The target is the HTH merR-type domain-containing protein from Kibdelosporangium phytohabitans.

Target sequence: MIDSQFTYTVSEVAEQSGVAASAIRFYEKHGIITGTRTSGNQRRFTEDAACRVKVARVAQRIGYKVAEIADLLDGLPNNPKTEDWQRLHDDLIKEAEKRIAEINAQLAALKTGDKLCELPGSPTLS

Starting minibinder sequence: STAELFAKLEAKADELLAAGKTLDEILDALFEIAPNSGDEDFRNYDFQDFLEAVEQKKKEIDQ

Computed backbone of the complex, before any changes:
Amino acid sequence: MIDSQFTYTVSEVAEQSGVAASAIRFYEKHGIITGTRTSGNQRRFTEDAACRVKVARVAQRIGYKVAEIADLLDGLPNNPKTEDWQRLHDDLIKEAEKRIAEINAQLAALKTGDKLCELPGSPTLS
Amino acid sequence: STAELFAKLEAKADELLAAGKTLDEILDALFEIAPNSGDEDFRNYDFQDFLEAVEQKKKEIDQ
């Protein structure tokens, strides 16, 4: 049986995920995707590598640290199913909504006259 | 210091670009200088932006 788990090149994963080749190398270095070397010293990646990279890109934009993303993806079973990816998708939505709420709270504080350049607890002018 | 580390990274990238090294060889060397590039000592976007800039320079040289 041919091991088809590690068949995709850096270029193929980069194209499939919409990132630069250097980003694929970065994600491999930090455990987000798993690669192996062929006898010709070429990198090969799993079928789900592009999906993992797409998740990592979104999570970084939401504000996850790279180590947090690696941990998040380590929670996936081998050969993740639609339900597993949907759970991650839902978790990312919840975290993004949380961060939006935090930004909105800060915006509301700005609108009530809080001063950015004054000591903590500075009074509002009234 | 982070400033000293990025100076080393820039110098090594420029050296290897001028020497005609492959992107893979360049990236291997850069990861050796900054083995914990995803850690708190780097903001992820700053290092990834640097790597992408090196990749772009390599493409321009190779054209």
């Amino acid at each position: 049986m041919i091991d088809s788990q590690f068949t995709y090149t850096v270029s193929e994963v980069a194209e499939q995920s919409g990132v630069a080749a250097s980003a694929i190398r970065f994600y491999e270095k930090h455990g987000i995707i798993t690669g192996t070397r062929t006898s010709g010293n070429q990198r090969r990646f799993t079928e789900d590598a592009a999906c993992r990279v797409k998740v990592a890109r979104v999570a970084q934009r939401i504000g996850y640290k790279v180590a947090e993303i690696a941990d998040l993806l380590d929670g996936l079973p081998n050969n993740p199913k639609t339900e597993d990816w949907q759970r991650l998708h839902d978790d990312l939505i919840k975290e993004a909504e949380k961060r939006i709420a935090e930004i909105n709270a800060q915006l509301a504080a700005l609108k009530t006259g809080d001063k950015l350049c004054e000591l903590p607890g500075s009074p509002t002018l009234s | 210091s982070t400033a000293e580390l990025f100076a080393k990274l820039e110098a090594k990238a420029d050296e290897l670009l001028a020497a005609g090294k492959t992107l893979d060889e360049i990236l291997d060397a850069l990861f050796e200088i900054a083995p914990n590039s995803g850690d708190e000592d780097f903001r992820n976007y700053d290092f990834q932006d640097f790597l992408e800039a090196v990749e772009q320079k390599k493409k321009e040289i190779d054209q």

All structures and binding outcomes here are computational predictions, and none comes from an experiment.

## Candidate 1: L51F

Mutation L51F weakens predicted binding relative to the parent sequence, which here is the starting design. In the binder's third helix, L51 rests against the target's F26. With phenylalanine there, the model finds no reliable placement for the binder, possibly because the larger, rigid ring does not fit. Leucine stays.

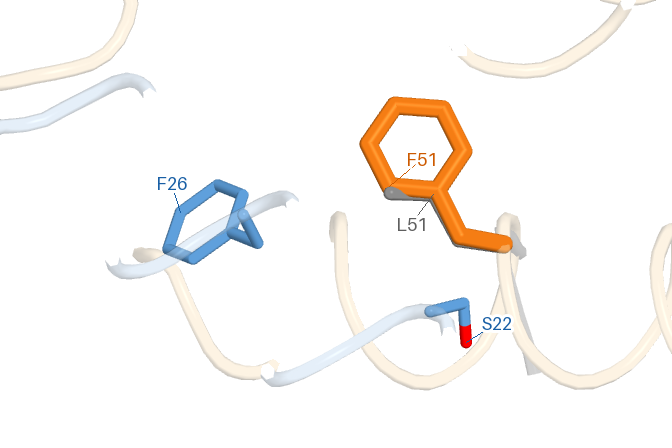
L51F near target S22 and F26, with the old side chain in gray, the new one in orange and target residues in blue. Throughout, dashed lines are the polar contacts of just the one model drawn; the text follows the consensus of the predictions, so the two can differ.

## Candidate 2: N44E+Y45M

When N44E+Y45M is modeled, the complex is stabilized. Both positions lie in the third helix. E44 keeps asparagine's contact with target V66 and adds a hydrogen bond to its backbone, perhaps through its longer reach. M45 still lies against target Q60 but gives up tyrosine's hydrogen bond to the backbone of target R61. This candidate cannot apportion the credit, and both mutations enter the parent sequence.

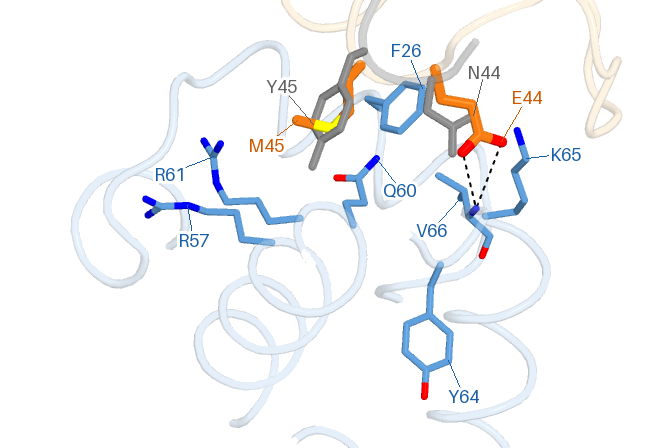
N44E+Y45M near target Q60, R61 and V66.

## Candidate 3: F31I+E55Q

The F31I+E55Q change sharply decreases the binder's predicted affinity. F31, in the second helix, lies against target R25, F26 and K29, while E55, in the third, hydrogen-bonds to target S22 and the backbone of A21 and S22. The candidate has no dependable bound structure. Losing either the broad ring or the charged hydrogen-bond acceptor could be responsible, and neither mutation is kept.

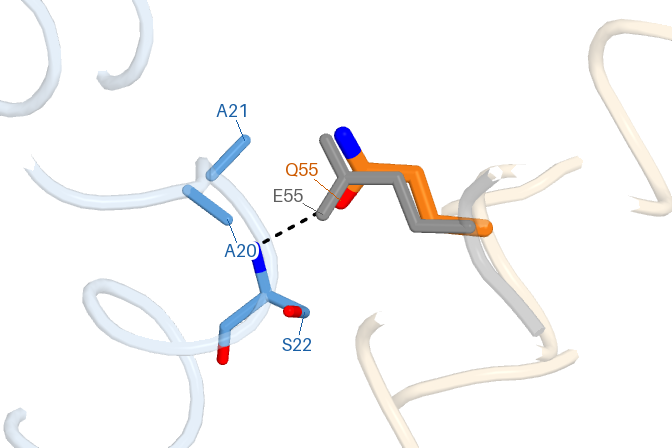
E55Q near target A20, A21 and S22.

## Candidate 4: Q48I

In this model, Q48I appears to leave the binder far better at binding the target. Q48, in the third helix, touches target F26 and hydrogen-bonds to Q60. Isoleucine gives up that bond but nestles against both F26 and Y27, and the backbone of binder F42 gains a hydrogen bond to target K65. Covering these aromatic rings with a nonpolar side chain seems worth more than the polar contact. Q48I joins the parent sequence.

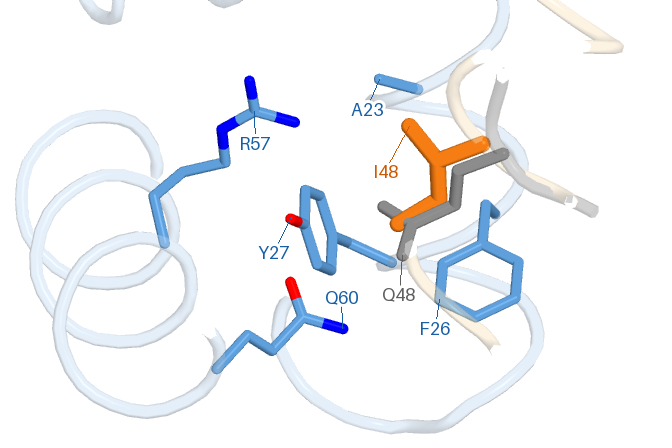
Q48I near target F26, Y27 and Q60.

## Candidate 5: L27Y

Mutation L27Y greatly weakens predicted binding relative to the parent sequence. L27, in the second helix, fits against target S22 and R25. With tyrosine, no convincing complex emerges, which suggests that the site cannot house a long ring with a polar tip. Leucine is retained.

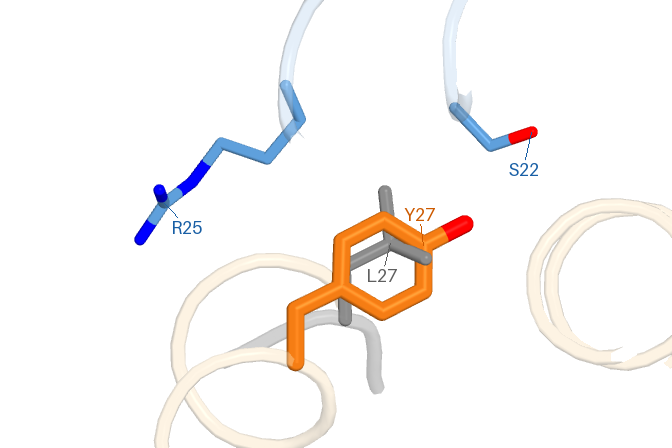
L27Y near target S22 and R25.

## Candidate 6: E44S

When E44S is modeled, the complex is destabilized. E44 touches target F26, K65 and V66 and hydrogen-bonds to the V66 backbone. Serine replaces all this with a hydrogen bond to target Q60, and the link from binder F42 to K65 disappears. Serine is probably too short to span the site, so glutamate stays.

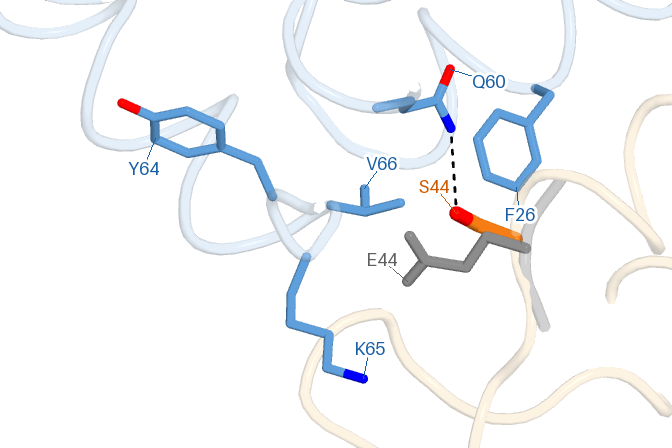
E44S near target F26, Q60, K65 and V66.

## Candidate 7: F47D+E52T

The F47D+E52T change greatly lowers the binder's expected affinity. In the third helix, F47 contacts target F26 and E52 leans on target A20. The model cannot place this candidate with confidence. Putting a carboxylate against an aromatic surface is a plausible cause, though threonine's shorter reach may also matter. Both mutations are dropped.

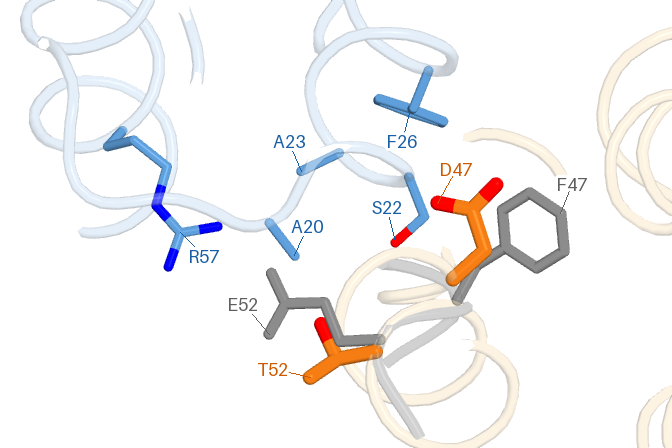
F47D+E52T laid onto the parent's pose, near target A20 and F26.

## Candidate 8: S37L+E55Y

In this model, S37L+E55Y appears to make the binder much worse at binding the target. Binder loop residue S37 only grazes target H30, V66 and A67, whereas leucine settles against H30. Y55 touches target A20 and A21 but loses glutamate's hydrogen bonds at A21 and S22. Although binder L51 gains contact with target F26, the added packing may not repay those bonds. The parent sequence stands.

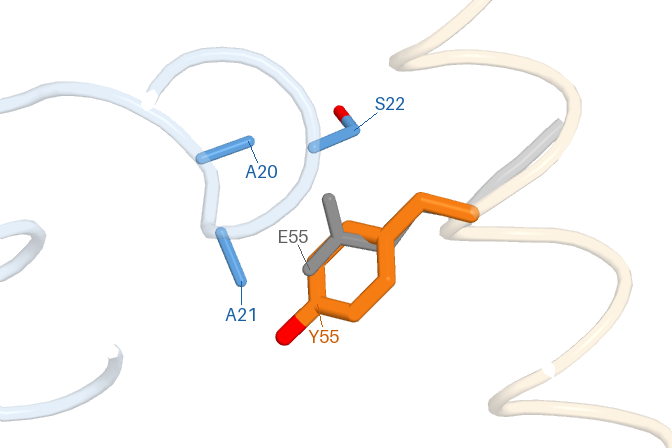
E55Y near target A20, A21 and S22.

## Candidate 9: E10R+R43N

For E10R+R43N, predicted binding is improved relative to the parent sequence. Binder positions 10, in the first helix, and 43, in a loop, make no lasting target contact before or after. The backbone of binder D39 gains a hydrogen bond to target K65, hinting at a shift in the loop, but direct contacts do not explain the gain. Both mutations are carried forward.

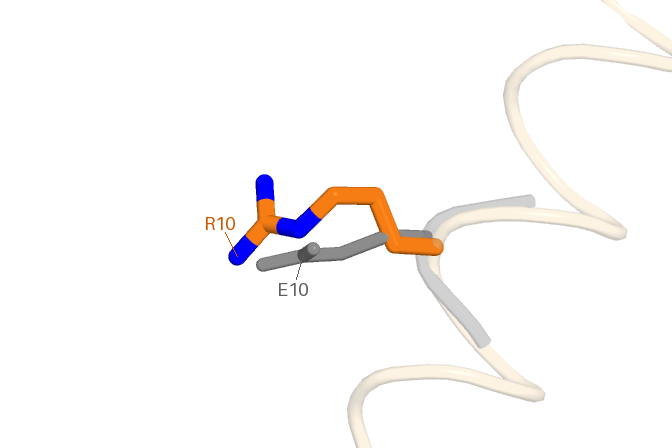
E10R, with no target residue close enough to be drawn.

## Candidate 10: D41N+K57R

When D41N+K57R is modeled, the stability of the complex is essentially unaffected. Binder position 41, in a loop, and position 57, in the third helix, form no persistent target contact with either set of side chains, which fits the neutral result. Neither mutation is adopted.

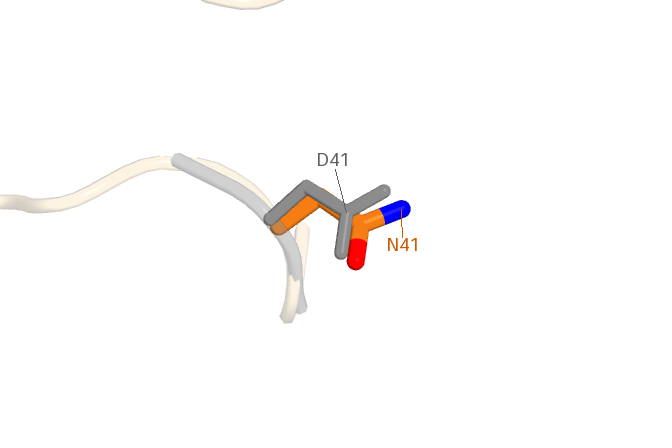
D41N, with no target residue near enough to show.

## Candidate 11: F31Y+S37T

The F31Y+S37T change markedly decreases predicted affinity. Of phenylalanine's contacts with target R25, F26 and K29, Y31 keeps only K29. T37 trades serine's contact with target A67 for a hydrogen bond to H30. Binder D24 and E55 gain hydrogen bonds involving backbone atoms, while D39 loses its bond to target K65. The added hydroxyl may displace the ring from F26, but threonine could share the blame. Both are discarded.

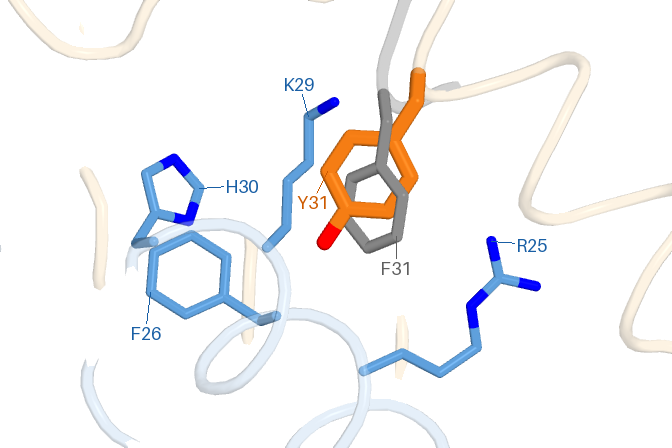
F31Y near target R25, F26 and K29.

## Candidate 12: L51K

In this model, L51K appears to leave the binder far poorer at binding the target. L51 only brushes target S22 and F26 in the parent sequence, yet lysine yields no credible bound pose. Together with L51F, this suggests a space that suits a medium nonpolar side chain and tolerates neither a ring nor a positive charge. Leucine remains.

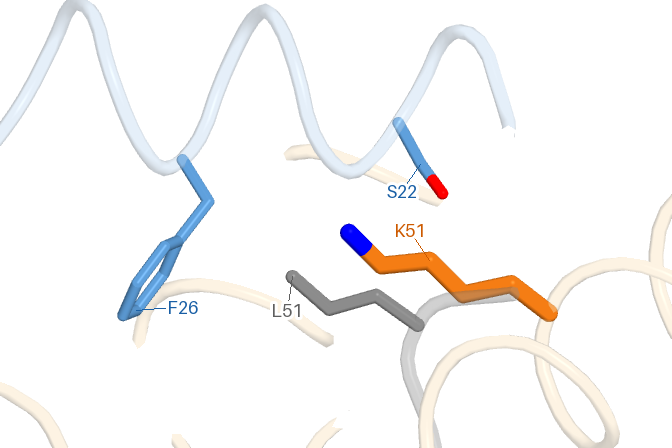
L51K near target S22 and F26.

## Candidate 13: S37P+E44R

With S37P+E44R, predicted binding is much weaker than for the parent sequence. P37 touches target H30 in place of A67, and R44 loses glutamate's hold on target F26 and V66. Binder E55 gains a bond to the target's A21 backbone, but D39 and F42 both release target K65. Arginine may be repelled by that lysine, and proline may distort the loop. Neither is kept.

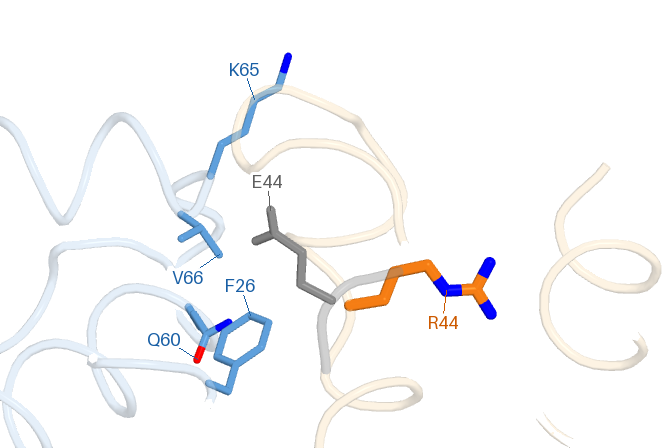
E44R near target F26, K65 and V66.

## Candidate 14: F47E+E52P

When F47E+E52P is modeled, the complex is strongly destabilized. The mutations replace the side chains that meet target F26 and A20, and the binder's placement becomes uncertain. As in F47D+E52T, an acid takes the place of an aromatic ring, and here proline may also disrupt the third helix. The effects cannot be separated, and the parent sequence is unchanged.

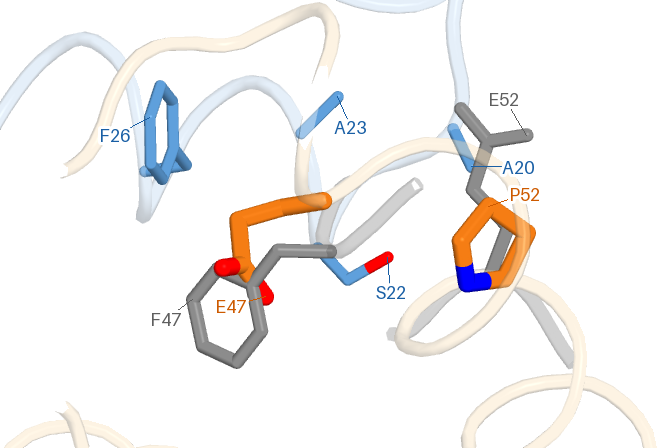
F47E+E52P overlaid on the parent's pose, near target A20 and F26.

## Candidate 15: N36A

The N36A change does not appreciably alter predicted affinity. Binder loop residue N36 just skims target H30, and alanine makes no stable contact, so this peripheral touch seems to contribute little. The mutation is not carried forward.

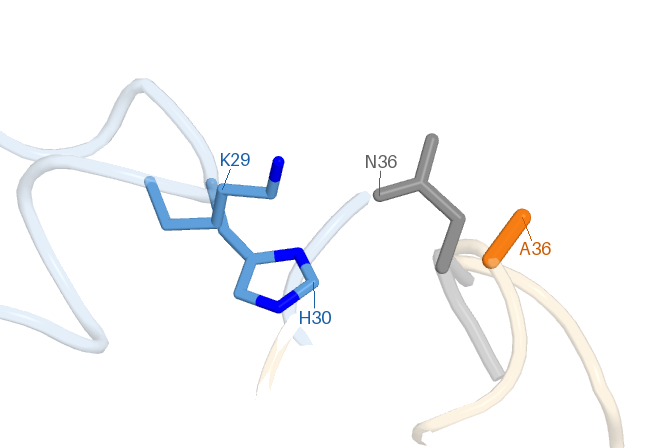
N36A near target K29 and H30.

## Candidate 16: M45Y

In this model, M45Y appears to leave the binder much worse at binding the target. M45 lies against target Q60 and R61. The restored tyrosine contacts Q60 and V66 and hydrogen-bonds to the backbone of target Y64. However, binder D24 loses its salt bridge to target R43, and D39 and F42 lose their bonds to target K65. The rigid ring may shift the binder where flexible methionine adapts. Methionine stays.

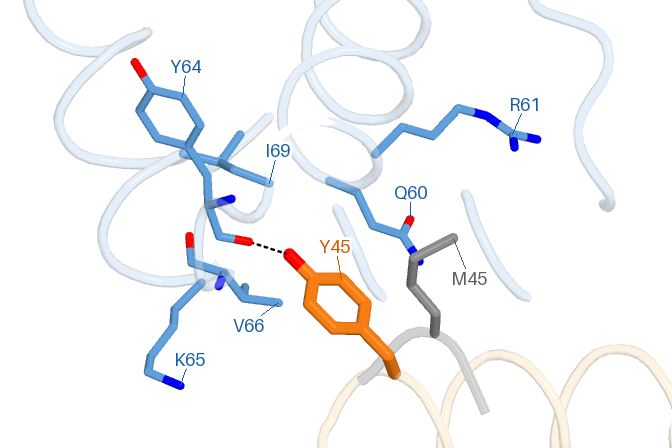
M45Y near target Q60, R61, Y64 and V66.

## Candidate 17: A53S

Mutation A53S leaves predicted binding about level with the parent sequence. Neither side chain at this third-helix position engages the target. The bond from binder D39 to target K65 disappears, suggesting that it matters little on its own. Alanine is retained.

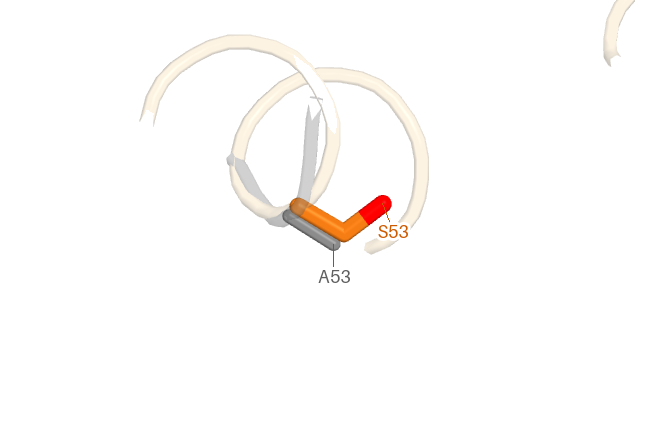
A53S, with no target residue within drawing range.

## Candidate 18: L27H+I48L

When L27H+I48L is modeled, the complex is substantially destabilized. H27 keeps leucine's contacts with target S22 and R25 and adds a hydrogen bond to S22. L48 touches target A23 and F26 but loses Y27. Binder D39, F42 and E44 also lose their hydrogen bonds to target K65 and V66. Either the polar ring or leucine's different branching could unsettle the fit, and both are rejected.

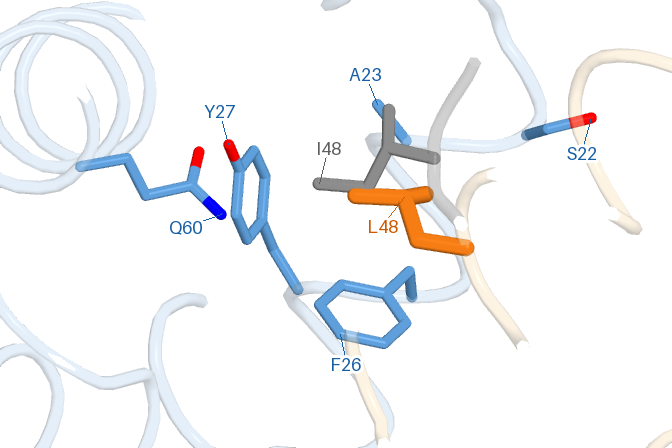
I48L near target A23, F26 and Y27.

## Candidate 19: D24A+E44K

The D24A+E44K change steeply reduces the binder's expected affinity. D24, in the second helix, forms salt bridges with target R25 and R43, which alanine cannot make. Lysine replaces the glutamate that bonds to the target's V66 backbone. No trustworthy complex results, perhaps because both mutations remove acids near positively charged target residues. Neither is adopted.

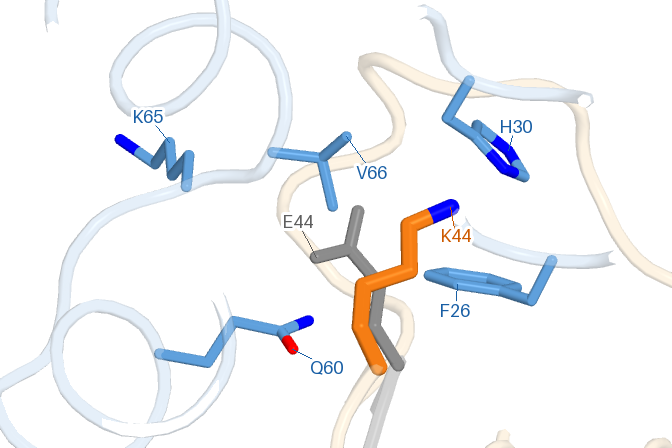
E44K near target F26, K65 and V66.

## What the predictions favor

The best design is candidate 9, which carries E10R+R43N+N44E+Y45M+Q48I and is predicted to bind far better than the start, with a confidently modeled interface.

Final sequence: STAELFAKLRAKADELLAAGKTLDEILDALFEIAPNSGDEDFNEMDFIDFLEAVEQKKKEIDQ

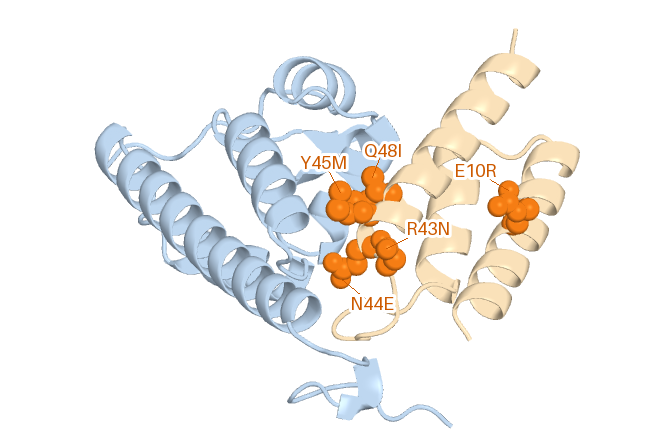
The final complex, with the target in pale blue, the binder in pale orange and the side chains that differ from the start as orange spheres.

The predictions favor a close nonpolar fit around the target's F26 and Y27. The binder supplies it with phenylalanines at 31 and 47 and isoleucine at 48, the clearest single gain. Leucine suits 27 and 51, and methionine is preferred to tyrosine at 45, beside target Q60 and R61.

Around this core, the modeled interface uses acidic side chains. Binder D24 pairs with target R25 and R43, and D28 with R25. E44 bonds to the target's V66 backbone, E55 bonds to S22, and E52 rests on A20, while the binder's loop backbone meets target K65. Support for the choices at 24, 31, 37, 47, 52 and 55 comes only from paired mutations, and D28 is never varied.

The predictions argue against larger rings at 27, 45 and 51, lysine at 51 and serine at 44. Less directly, they disfavor acids at 47, basic residues at 44 and replacing serine at 37. A new hydrogen bond is no guarantee of progress, especially when it comes at the cost of packing around target F26 or of the binder's hold on K65 and V66.